Review of a minibinder against a WXG100 family type VII secretion target

A tryptophan in a loop was the most distinctive residue of an otherwise helical site on this target, a WXG100 family type VII secretion target from Actinomycetota. The binder was a 90-residue minibinder with four helices. All structures and binding outcomes here were computed, and none was measured in an experiment.

Target sequence: MAVIGAEIGDLNSLNVSLKRQSGAVDTLLSELTTQVHNANWKGGAADRFRASWESEYRPALRSLSAALTSAAEEVRRRAEALTAAGA

Starting binder: MSSLSERFARIARRARENKGNLAATLELIIELLQSLSDIADYIENRSYPDEDPETTAFRRAVADAIRALPPDSADFIDDLRRVVAALRSQ

Predicted starting complex, target first:
Amino acid sequence: MAVIGAEIGDLNSLNVSLKRQSGAVDTLLSELTTQVHNANWKGGAADRFRASWESEYRPALRSLSAALTSAAEEVRRRAEALTAAGA
Amino acid sequence: MSSLSERFARIARRARENKGNLAATLELIIELLQSLSDIADYIENRSYPDEDPETTAFRRAVADAIRALPPDSADFIDDLRRVVAALRSQ
């Protein structure tokens, strides 16, 4: 019925979006980690930010990326299950 | 501070471990996305003793980059909410 088809379409679209958002987080993490460890940026404040980056912010953003990837897989599995049921 | 980042990481871990309940997983994702601005504000407002202008500019740039996550965040969060509502109406 049309309700199942619309839900599958929304799930497939959300899977793509979740993967895109996870990739955006990964790209940001890579770029900022490189900049945080720039040898030309020196001083006590720079060193304190580097410490916070590695101990707090990088792990938090990495956790977000992992959660987005995991959610994308759950969404994909749900869409596949509904497709199989409707076939 | 570390309390905010720890809460964020805990929510993200719960989302990954809560695989049997997709609606709950997506609700946790919404909470994480809405919490990104809090992390950005914390970074921007956490100045250090004797902080130089270069460090101030970099903290601001990092905060702004985090605030841009996710791209198209308003539409994305709306999409998440619509799917959650559909899942819970089953």
């Amino acid at each position: 019925m049309a309700v199942i088809g619309a839900e599958i379409g929304d799930l497939n679209s959300l899977n793509v979006s979740l993967k895109r958002q996870s990739g955006a987080v990964d790209t940001l993490l890579s770029e900022l980690t490189t900049q945080v460890h720039n040898a030309n940026w020196k001083g006590g404040a720079a060193d304190r930010f580097r410490a916070s980056w590695e101990s707090e912010y990088r792990p938090a953003l990495r956790s977000l990326s992992a959660a987005l990837t995991s959610a994308a897989e759950e969404v994909r599995r749900r869409a596949e299950a509904l497709t199989a049921a409707g076939a | 501070m570390s309390s905010l980042s720890e809460r964020f990481a805990r929510i993200a871990r719960r989302a990954r471990e809560n695989k049997g309940n997709l609606a709950a997983t997506l609700e946790l994702i919404i909470e994480l996305l809405q919490s990104l601005s809090d992390i950005a504000d914390y970074i921007e407002n956490r100045s250090y003793p004797d902080e130089d202008p270069e460090t101030t500019a970099f903290r601001r740039a990092v905060a702004d980059a985090i605030r841009a996550l996710p791209p198209d965040s308003a539409d994305f969060i709306d999409d998440l909410r619509r799917v959650v509502a559909a899942l819970r109406s089953q």

A script chose the substitutions, all in the binder. Each trial was made on, and compared with, the best design up to that point, called the working design.

1. Following Ala9Asp, the binder was predicted to bind the target less tightly. In helix 1, the alanine only grazed target Ser63, as did the aspartate, so the contacts did not explain the loss. Aspartate's poor tendency to form helices may have contributed. The starting binder remained the working design.

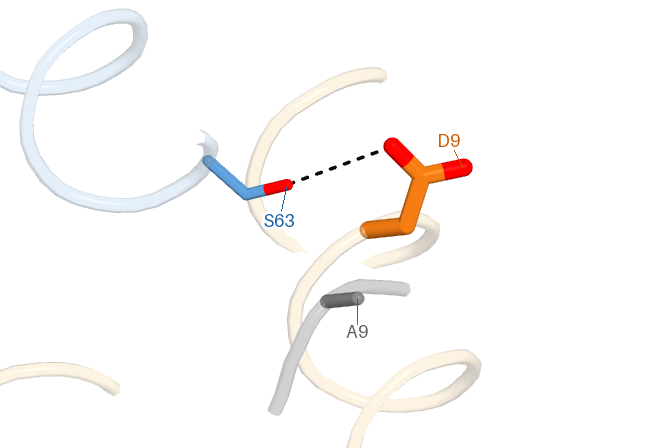
Ala9Asp beside target Ser63, with the old side chain in gray, the new one in orange and the target in blue. These views use one predicted model apiece and draw its polar contacts as dashes; some don't hold up in repeat predictions, and the text doesn't count them.

2. The Ala12Lys/Arg16Tyr/Phe76Ile mutant was expected to bind far less avidly than the working design. In binder helix 1, Ala12 had rested on target Ser63, and Arg16 on target Ala66, Ala67 and Ser70; neither replacement held a lasting contact. In helix 4, isoleucine kept the phenylalanine's contact with target Gln21 but lost Ser17 and Leu18. A long lysine and a rigid ring may have fitted poorly against the small target residues facing helix 1, but no substitution could be blamed individually. The set was discarded.

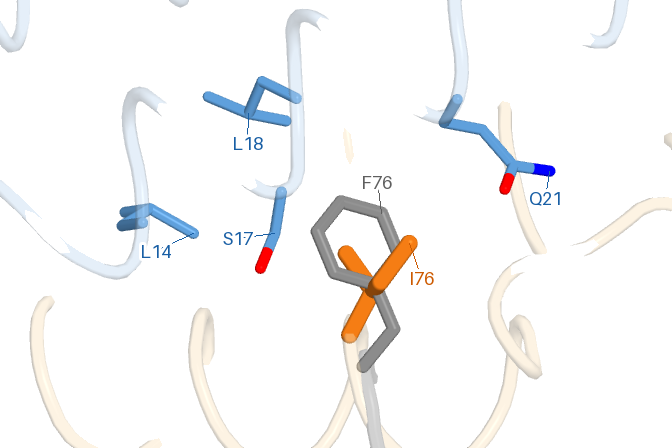
Phe76Ile with target Leu14, Ser17, Leu18 and Gln21.

3. The effect of Asn21Asp was to raise predicted affinity. Neither residue at this loop position stayed in touch with the target, and elsewhere binder Ser5 and Pro71 lost their packing against target Glu56 and Ala24, respectively. The contacts therefore gave no reason for the gain, although aspartate may have steadied the start of helix 2, as it often does just ahead of a helix. Asn21Asp was carried forward.

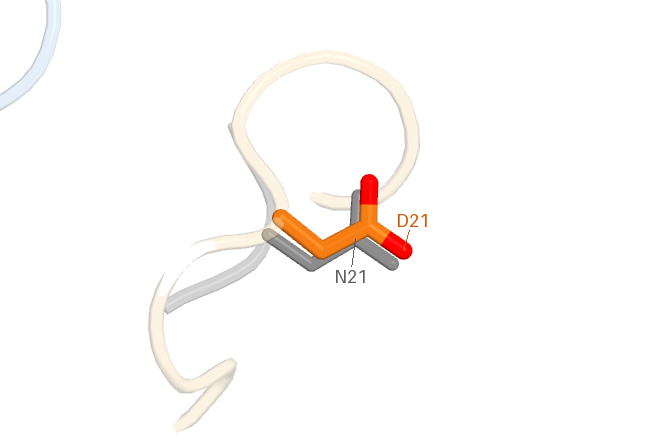
Asn21Asp, with no target residue near enough to be drawn.

4. On review, Pro49Asp was flagged as flat in predicted affinity. The loop proline had leaned on target Arg48, whereas aspartate made a backbone hydrogen bond with it. Binder Tyr48 also lost its hydrogen bond to target Ser52, so gains and losses may have cancelled. Proline was retained.

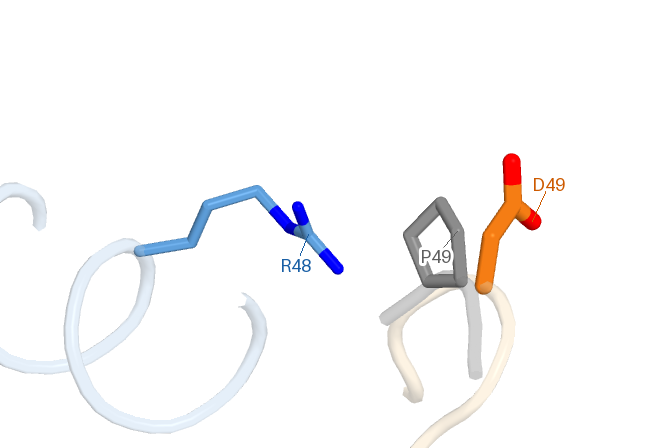
Pro49Asp next to target Arg48.

5. Following Phe76Leu, the modelled complex was about equally stable. The helix 4 phenylalanine had covered target Ser17, Leu18 and Gln21, while leucine reached only Gln21. Binder Leu26 picked up target Val75, but binder Pro49 left target Arg48 and binder Gln90 lost its hydrogen bond to target Arg78. The aromatic ring appeared dispensable, though the working design kept it.

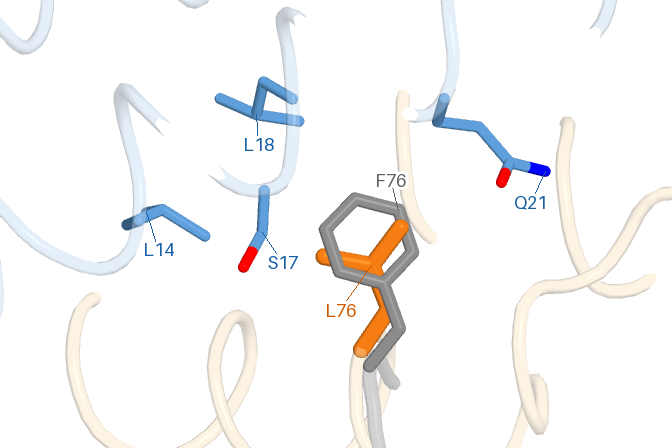
Phe76Leu among target Leu14, Ser17, Leu18 and Gln21.

6. When Arg16Leu/Leu26Tyr/Tyr42Trp went into the binder, predicted affinity fell steeply. Leucine in helix 1 gave up the arginine's contacts with target Ala66, Ala67 and Ser70. Both helix 2 replacements reached further: position 26 added target Leu11 to Leu14, and position 42 added target Glu56 to Tyr57. Packing shifted along that helix, and binder Leu22 came away from target Glu74 and Val75. The larger rings may have disturbed a close fit, but their effect could not be separated from that of Arg16Leu. None was kept.

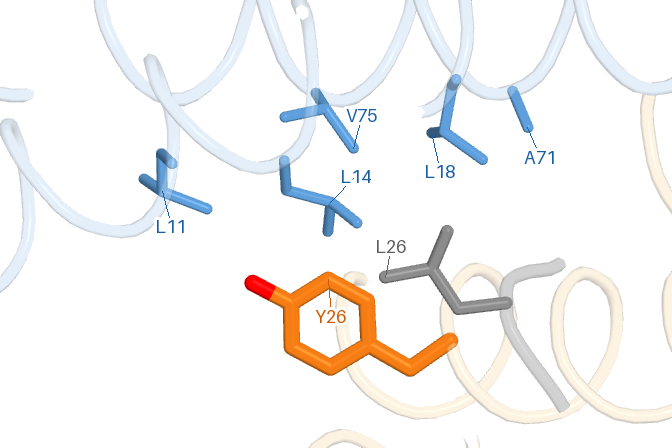
Leu26Tyr with target Leu11, Leu14, Leu18, Ala71 and Val75.

7. Following Glu6Arg/Ala9Gln/Arg16Ile, the binder was predicted to bind more tightly. All three lay in helix 1, where position 6 had no lasting target contact before or after. Glutamine reached target Pro59 and Ala60, whereas alanine had merely brushed Ser63. Isoleucine kept the arginine's contacts with target Ala66, Ala67 and Ser70, an uncharged patch that plausibly suited a compact nonpolar side chain. Binder Ser5 also regained its packing against target Glu56 and hydrogen-bonded to that residue's backbone. The three were carried forward together, with their individual shares unknown.

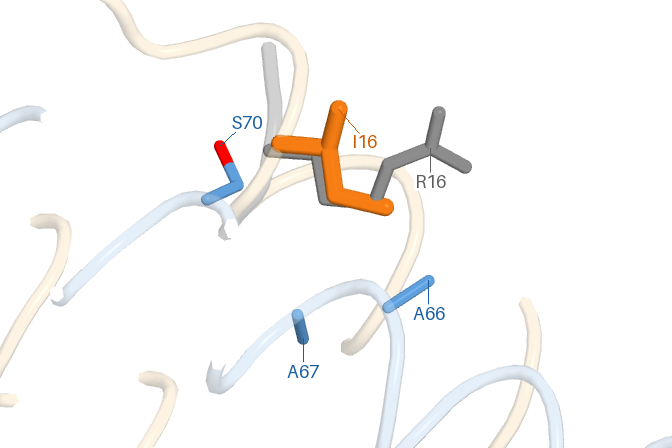
Arg16Ile facing target Ala66, Ala67 and Ser70.

8. The Phe58Leu mutant was expected to bind much as the working design did. In helix 3, phenylalanine had sat among target Gln35, Val36, Trp41 and Phe49. Leucine kept Val36 and Trp41, while binder Ala65 gained target Leu32. A smaller hydrophobic side chain seemed sufficient beside the tryptophan, but it was not adopted.

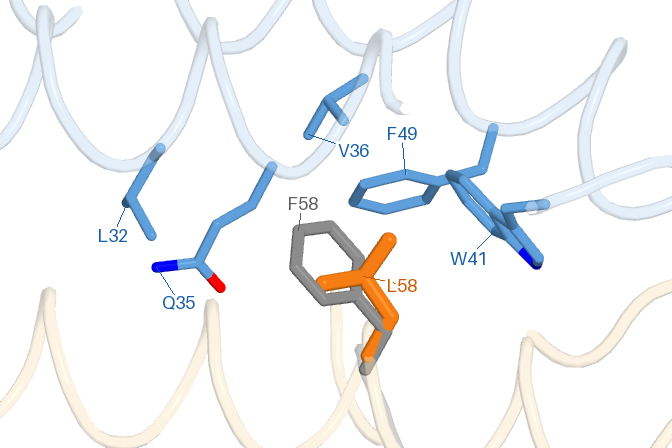
Phe58Leu with target Leu32, Gln35, Val36, Trp41 and Phe49.

9. The effect of Leu32Pro/Ile43Met/Leu87Tyr was to lower predicted affinity sharply. In helix 2, proline at position 32 scarcely reached target Leu64, against which leucine had packed, while methionine at position 43 added target Trp53 to Phe49 and Tyr57. In helix 4, tyrosine turned a glancing contact with target Glu7 into packing and a hydrogen bond. Binder Ser2 and Ser5 lost backbone hydrogen bonds with target Glu56. Proline, which disrupts helical hydrogen bonding, was the likeliest cause, though it was not tested alone. The set was rejected.

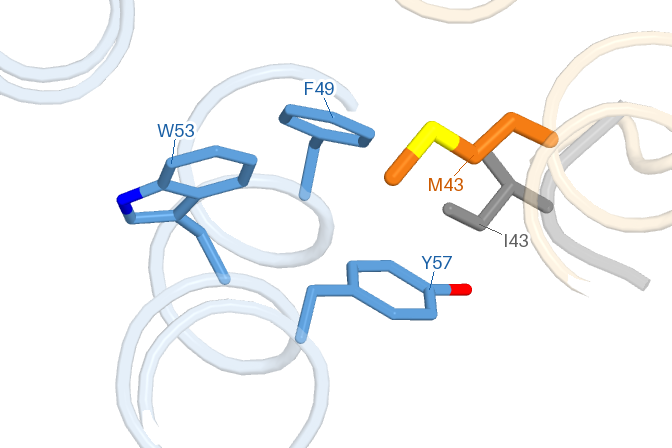
Ile43Met beside target Phe49, Trp53 and Tyr57.

10. The check on Val83Lys showed predicted affinity to be about level. Lysine in helix 4 lay against target Leu14 as valine had, presumably through the hydrocarbon part of its side chain. Binder Gly20, Leu22 and Thr25 gained hydrogen bonds to target Glu74, while binder Leu80 lost target Leu14. The added bonds brought no net benefit, and valine stayed.

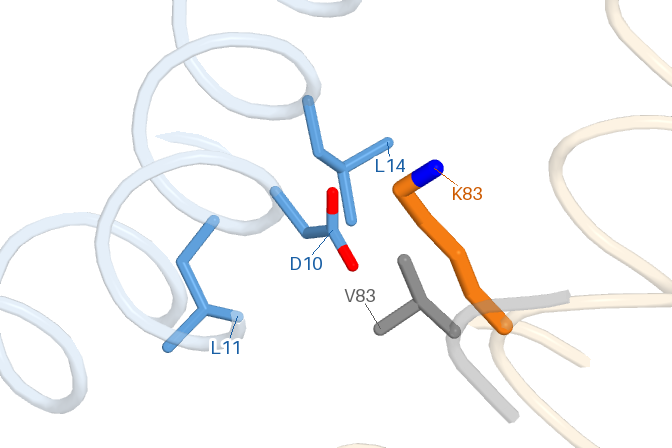
Val83Lys with target Asp10, Leu11 and Leu14.

11. Following Phe76Gln, the modelled complex was far less stable. Glutamine made a hydrogen bond to target Ser17 in place of the ring's packing across Ser17, Leu18 and Gln21, and the binder's N-terminus lost contacts with target Glu56. Since leucine had been tolerated here, the loss of hydrophobic character probably mattered more than the loss of the ring. The substitution was dropped.

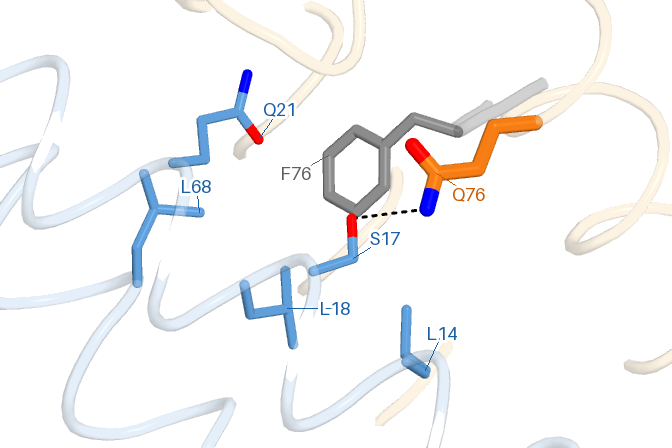
Phe76Gln with target Leu14, Ser17, Leu18, Gln21 and Leu68.

12. When Arg59Lys went into the binder, predicted affinity held. Both residues at this helix 3 position rested against target Phe49, suggesting that either long, positively charged side chain could cover the ring. Binder Ser5 lost its packing against target Glu56 at no evident cost. Arginine was retained.

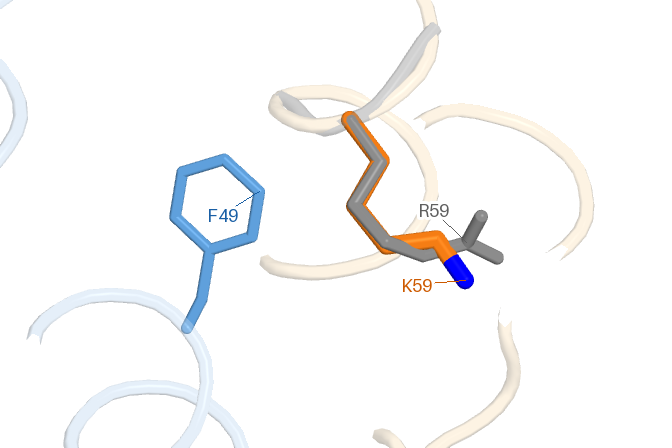
Arg59Lys next to target Phe49.

13. Following Phe76Leu, now made on the working design from trial 7, the binder was predicted to bind about as tightly as before. This time leucine preserved the phenylalanine's contacts with target Ser17, Leu18 and Gln21, while binder Leu26 exchanged target Leu14 for Val75. The outcome matched trial 5 despite different contacts, which suggested that nonpolar character counted for more than exact reach. The working design was unchanged.

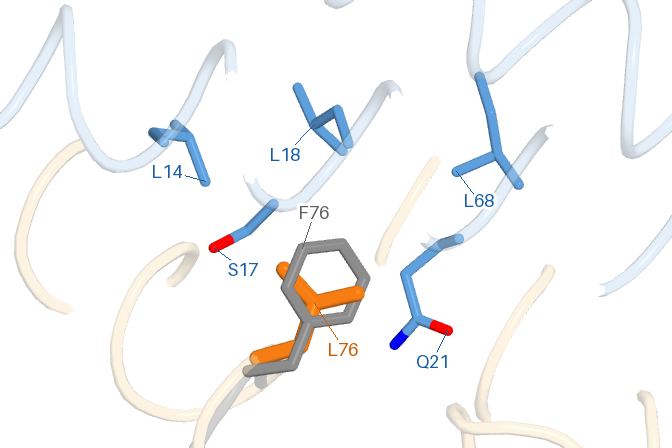
Phe76Leu with target Leu14, Ser17, Leu18, Gln21 and Leu68.

14. The Phe8Met/Asp78Ala/Val83Lys mutant was expected to bind about as avidly as the working design. Methionine in helix 1 kept target Ala60 but lost Leu64. In helix 4, position 78 stayed off the interface, and Lys83 traded the valine's contact with target Leu14 for packing against Leu11 and a salt bridge with Glu7. Hydrogen bonds to target Glu74 appeared again, while binder Gln9 lost target Ala60. These and other shifts may have offset one another, and the set was not kept.

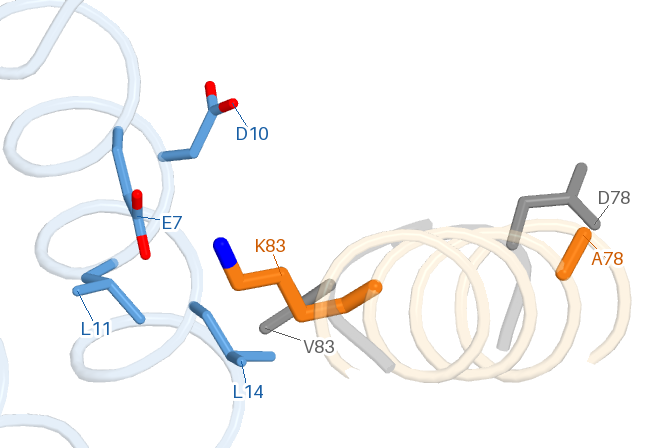
Val83Lys and Asp78Ala, shown with target Glu7, Asp10, Leu11 and Leu14.

15. Leu22Thr left predicted affinity essentially unchanged. At the start of helix 2, threonine met target Glu74, Val75 and Arg78 just as leucine had, and binder Gly20 and Asp21 gained backbone hydrogen bonds to target Glu74. This partly charged patch apparently accepted a small polar residue as readily as a nonpolar one. Leucine stayed.

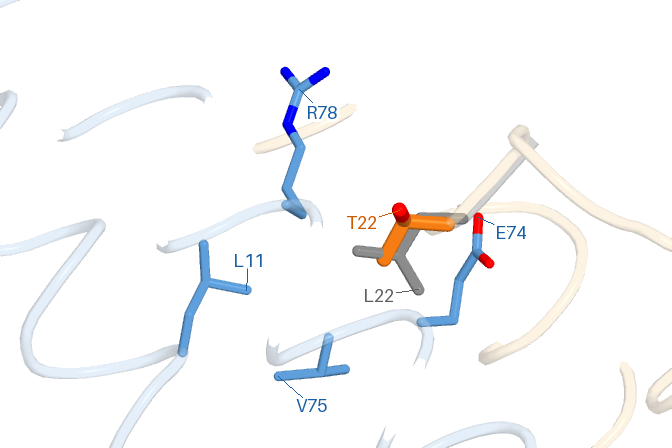
Leu22Thr with target Leu11, Glu74, Val75 and Arg78.

16. On review, Leu22Thr/Phe58Leu/Val83Lys registered as flat in predicted affinity. Binder Thr22 only skimmed target Glu74, Val75 and Arg78, where leucine had packed. Binder Leu58 lost target Phe49 but kept Gln35, Val36 and Trp41, and binder Lys83 added target Asp10 and Leu11 to Leu14. Substitutions that had each been neutral alone were thus also neutral together, and none was adopted.

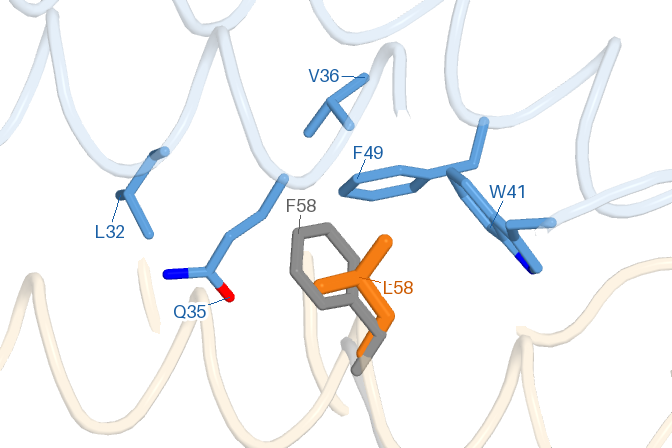
Phe58Leu among target Leu32, Gln35, Val36, Trp41 and Phe49.

17. Following Ala15Ser/Ile43Phe/Gln90Glu, the complex was predicted to be far less stable. Beforehand, Ala15 in binder helix 1 had grazed target Ala67, Ile43 in helix 2 had fitted against target Phe49 and Tyr57, and the terminal Gln90 had hydrogen-bonded to target Glu7 and Arg78. The mutant could not be placed reliably on the target, so its contacts were unknown. Crowding among the aromatic rings or repulsion from target Glu7 was possible, but both remained conjecture. The set was discarded.

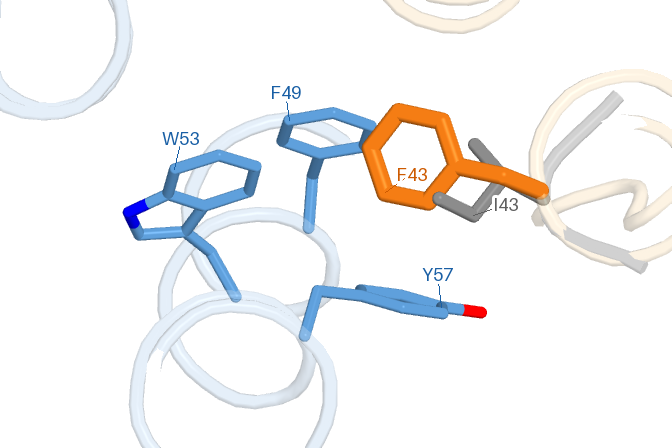
Ile43Phe with target Phe49, Trp53 and Tyr57.

18. When Ala65Gln went into the binder, predicted affinity stayed about the same. Alanine and glutamine at this helix 3 position both lay against target Leu28, and the longer side chain found no further partner. There seemed to be room for it without any advantage, and alanine was retained.

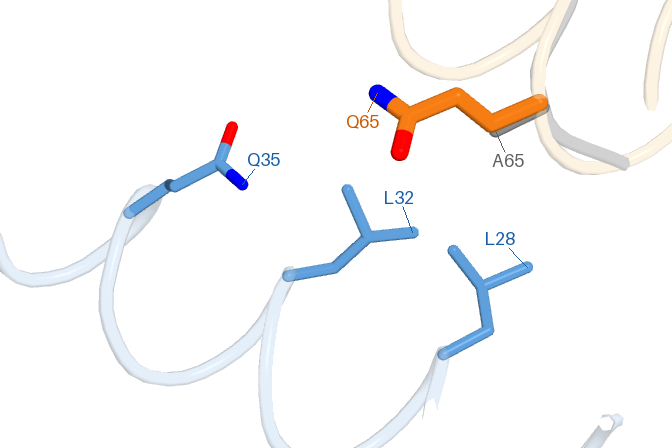
Ala65Gln near target Leu28, Leu32 and Gln35.

The best design overall was the one from trial 7, carrying Glu6Arg/Ala9Gln/Arg16Ile/Asn21Asp. It was predicted to bind better than the starting binder, and its interface was modelled with confidence.

Final binder: MSSLSRRFQRIARRAIENKGDLAATLELIIELLQSLSDIADYIENRSYPDEDPETTAFRRAVADAIRALPPDSADFIDDLRRVVAALRSQ

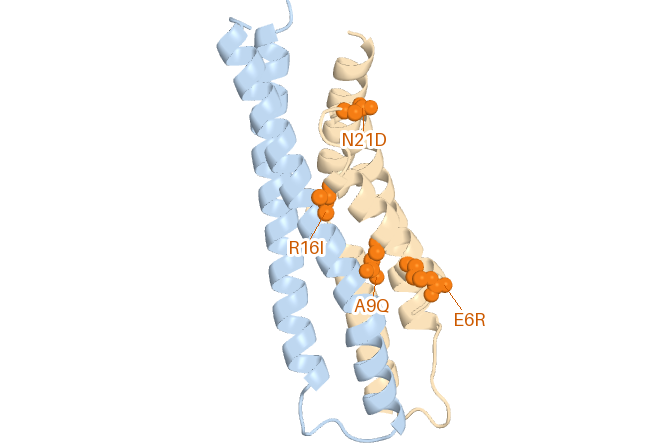
The final complex, with the target in pale blue, the binder in pale orange and side chains that differ from the start as orange spheres.

The predictions favored a broad hydrophobic face with polar contacts at its edges. Binder Phe8, Leu26, Ile29, Leu32 and Leu36 covered target Leu14 and the helix surface from Ala60 to Ala71. Binder Tyr42, Ile43, Phe58 and Val62 met the aromatic patch of target Trp41, Phe49 and Tyr57. Binder Thr55 hydrogen-bonded to the tryptophan, and binder Arg46 and Lys19 formed salt bridges with target Glu56 and Glu74, respectively, although these three positions were never varied.

The clearest predicted preferences on the binder were aspartate at loop position 21 and a hydrophobic residue, phenylalanine or leucine, at position 76. Arg6, Gln9 and Ile16 were favored as a group. Leucine at 58, threonine at 22, aspartate at 49, lysine at 59 or 83 and glutamine at 65 were tolerated without gain. The predictions argued against aspartate at 9 and strongly against glutamine at 76. With less certainty, because each came with other substitutions, they also favored keeping proline out of helix 2, keeping position 12 small, and avoiding bulkier rings at 26, 42 and 43.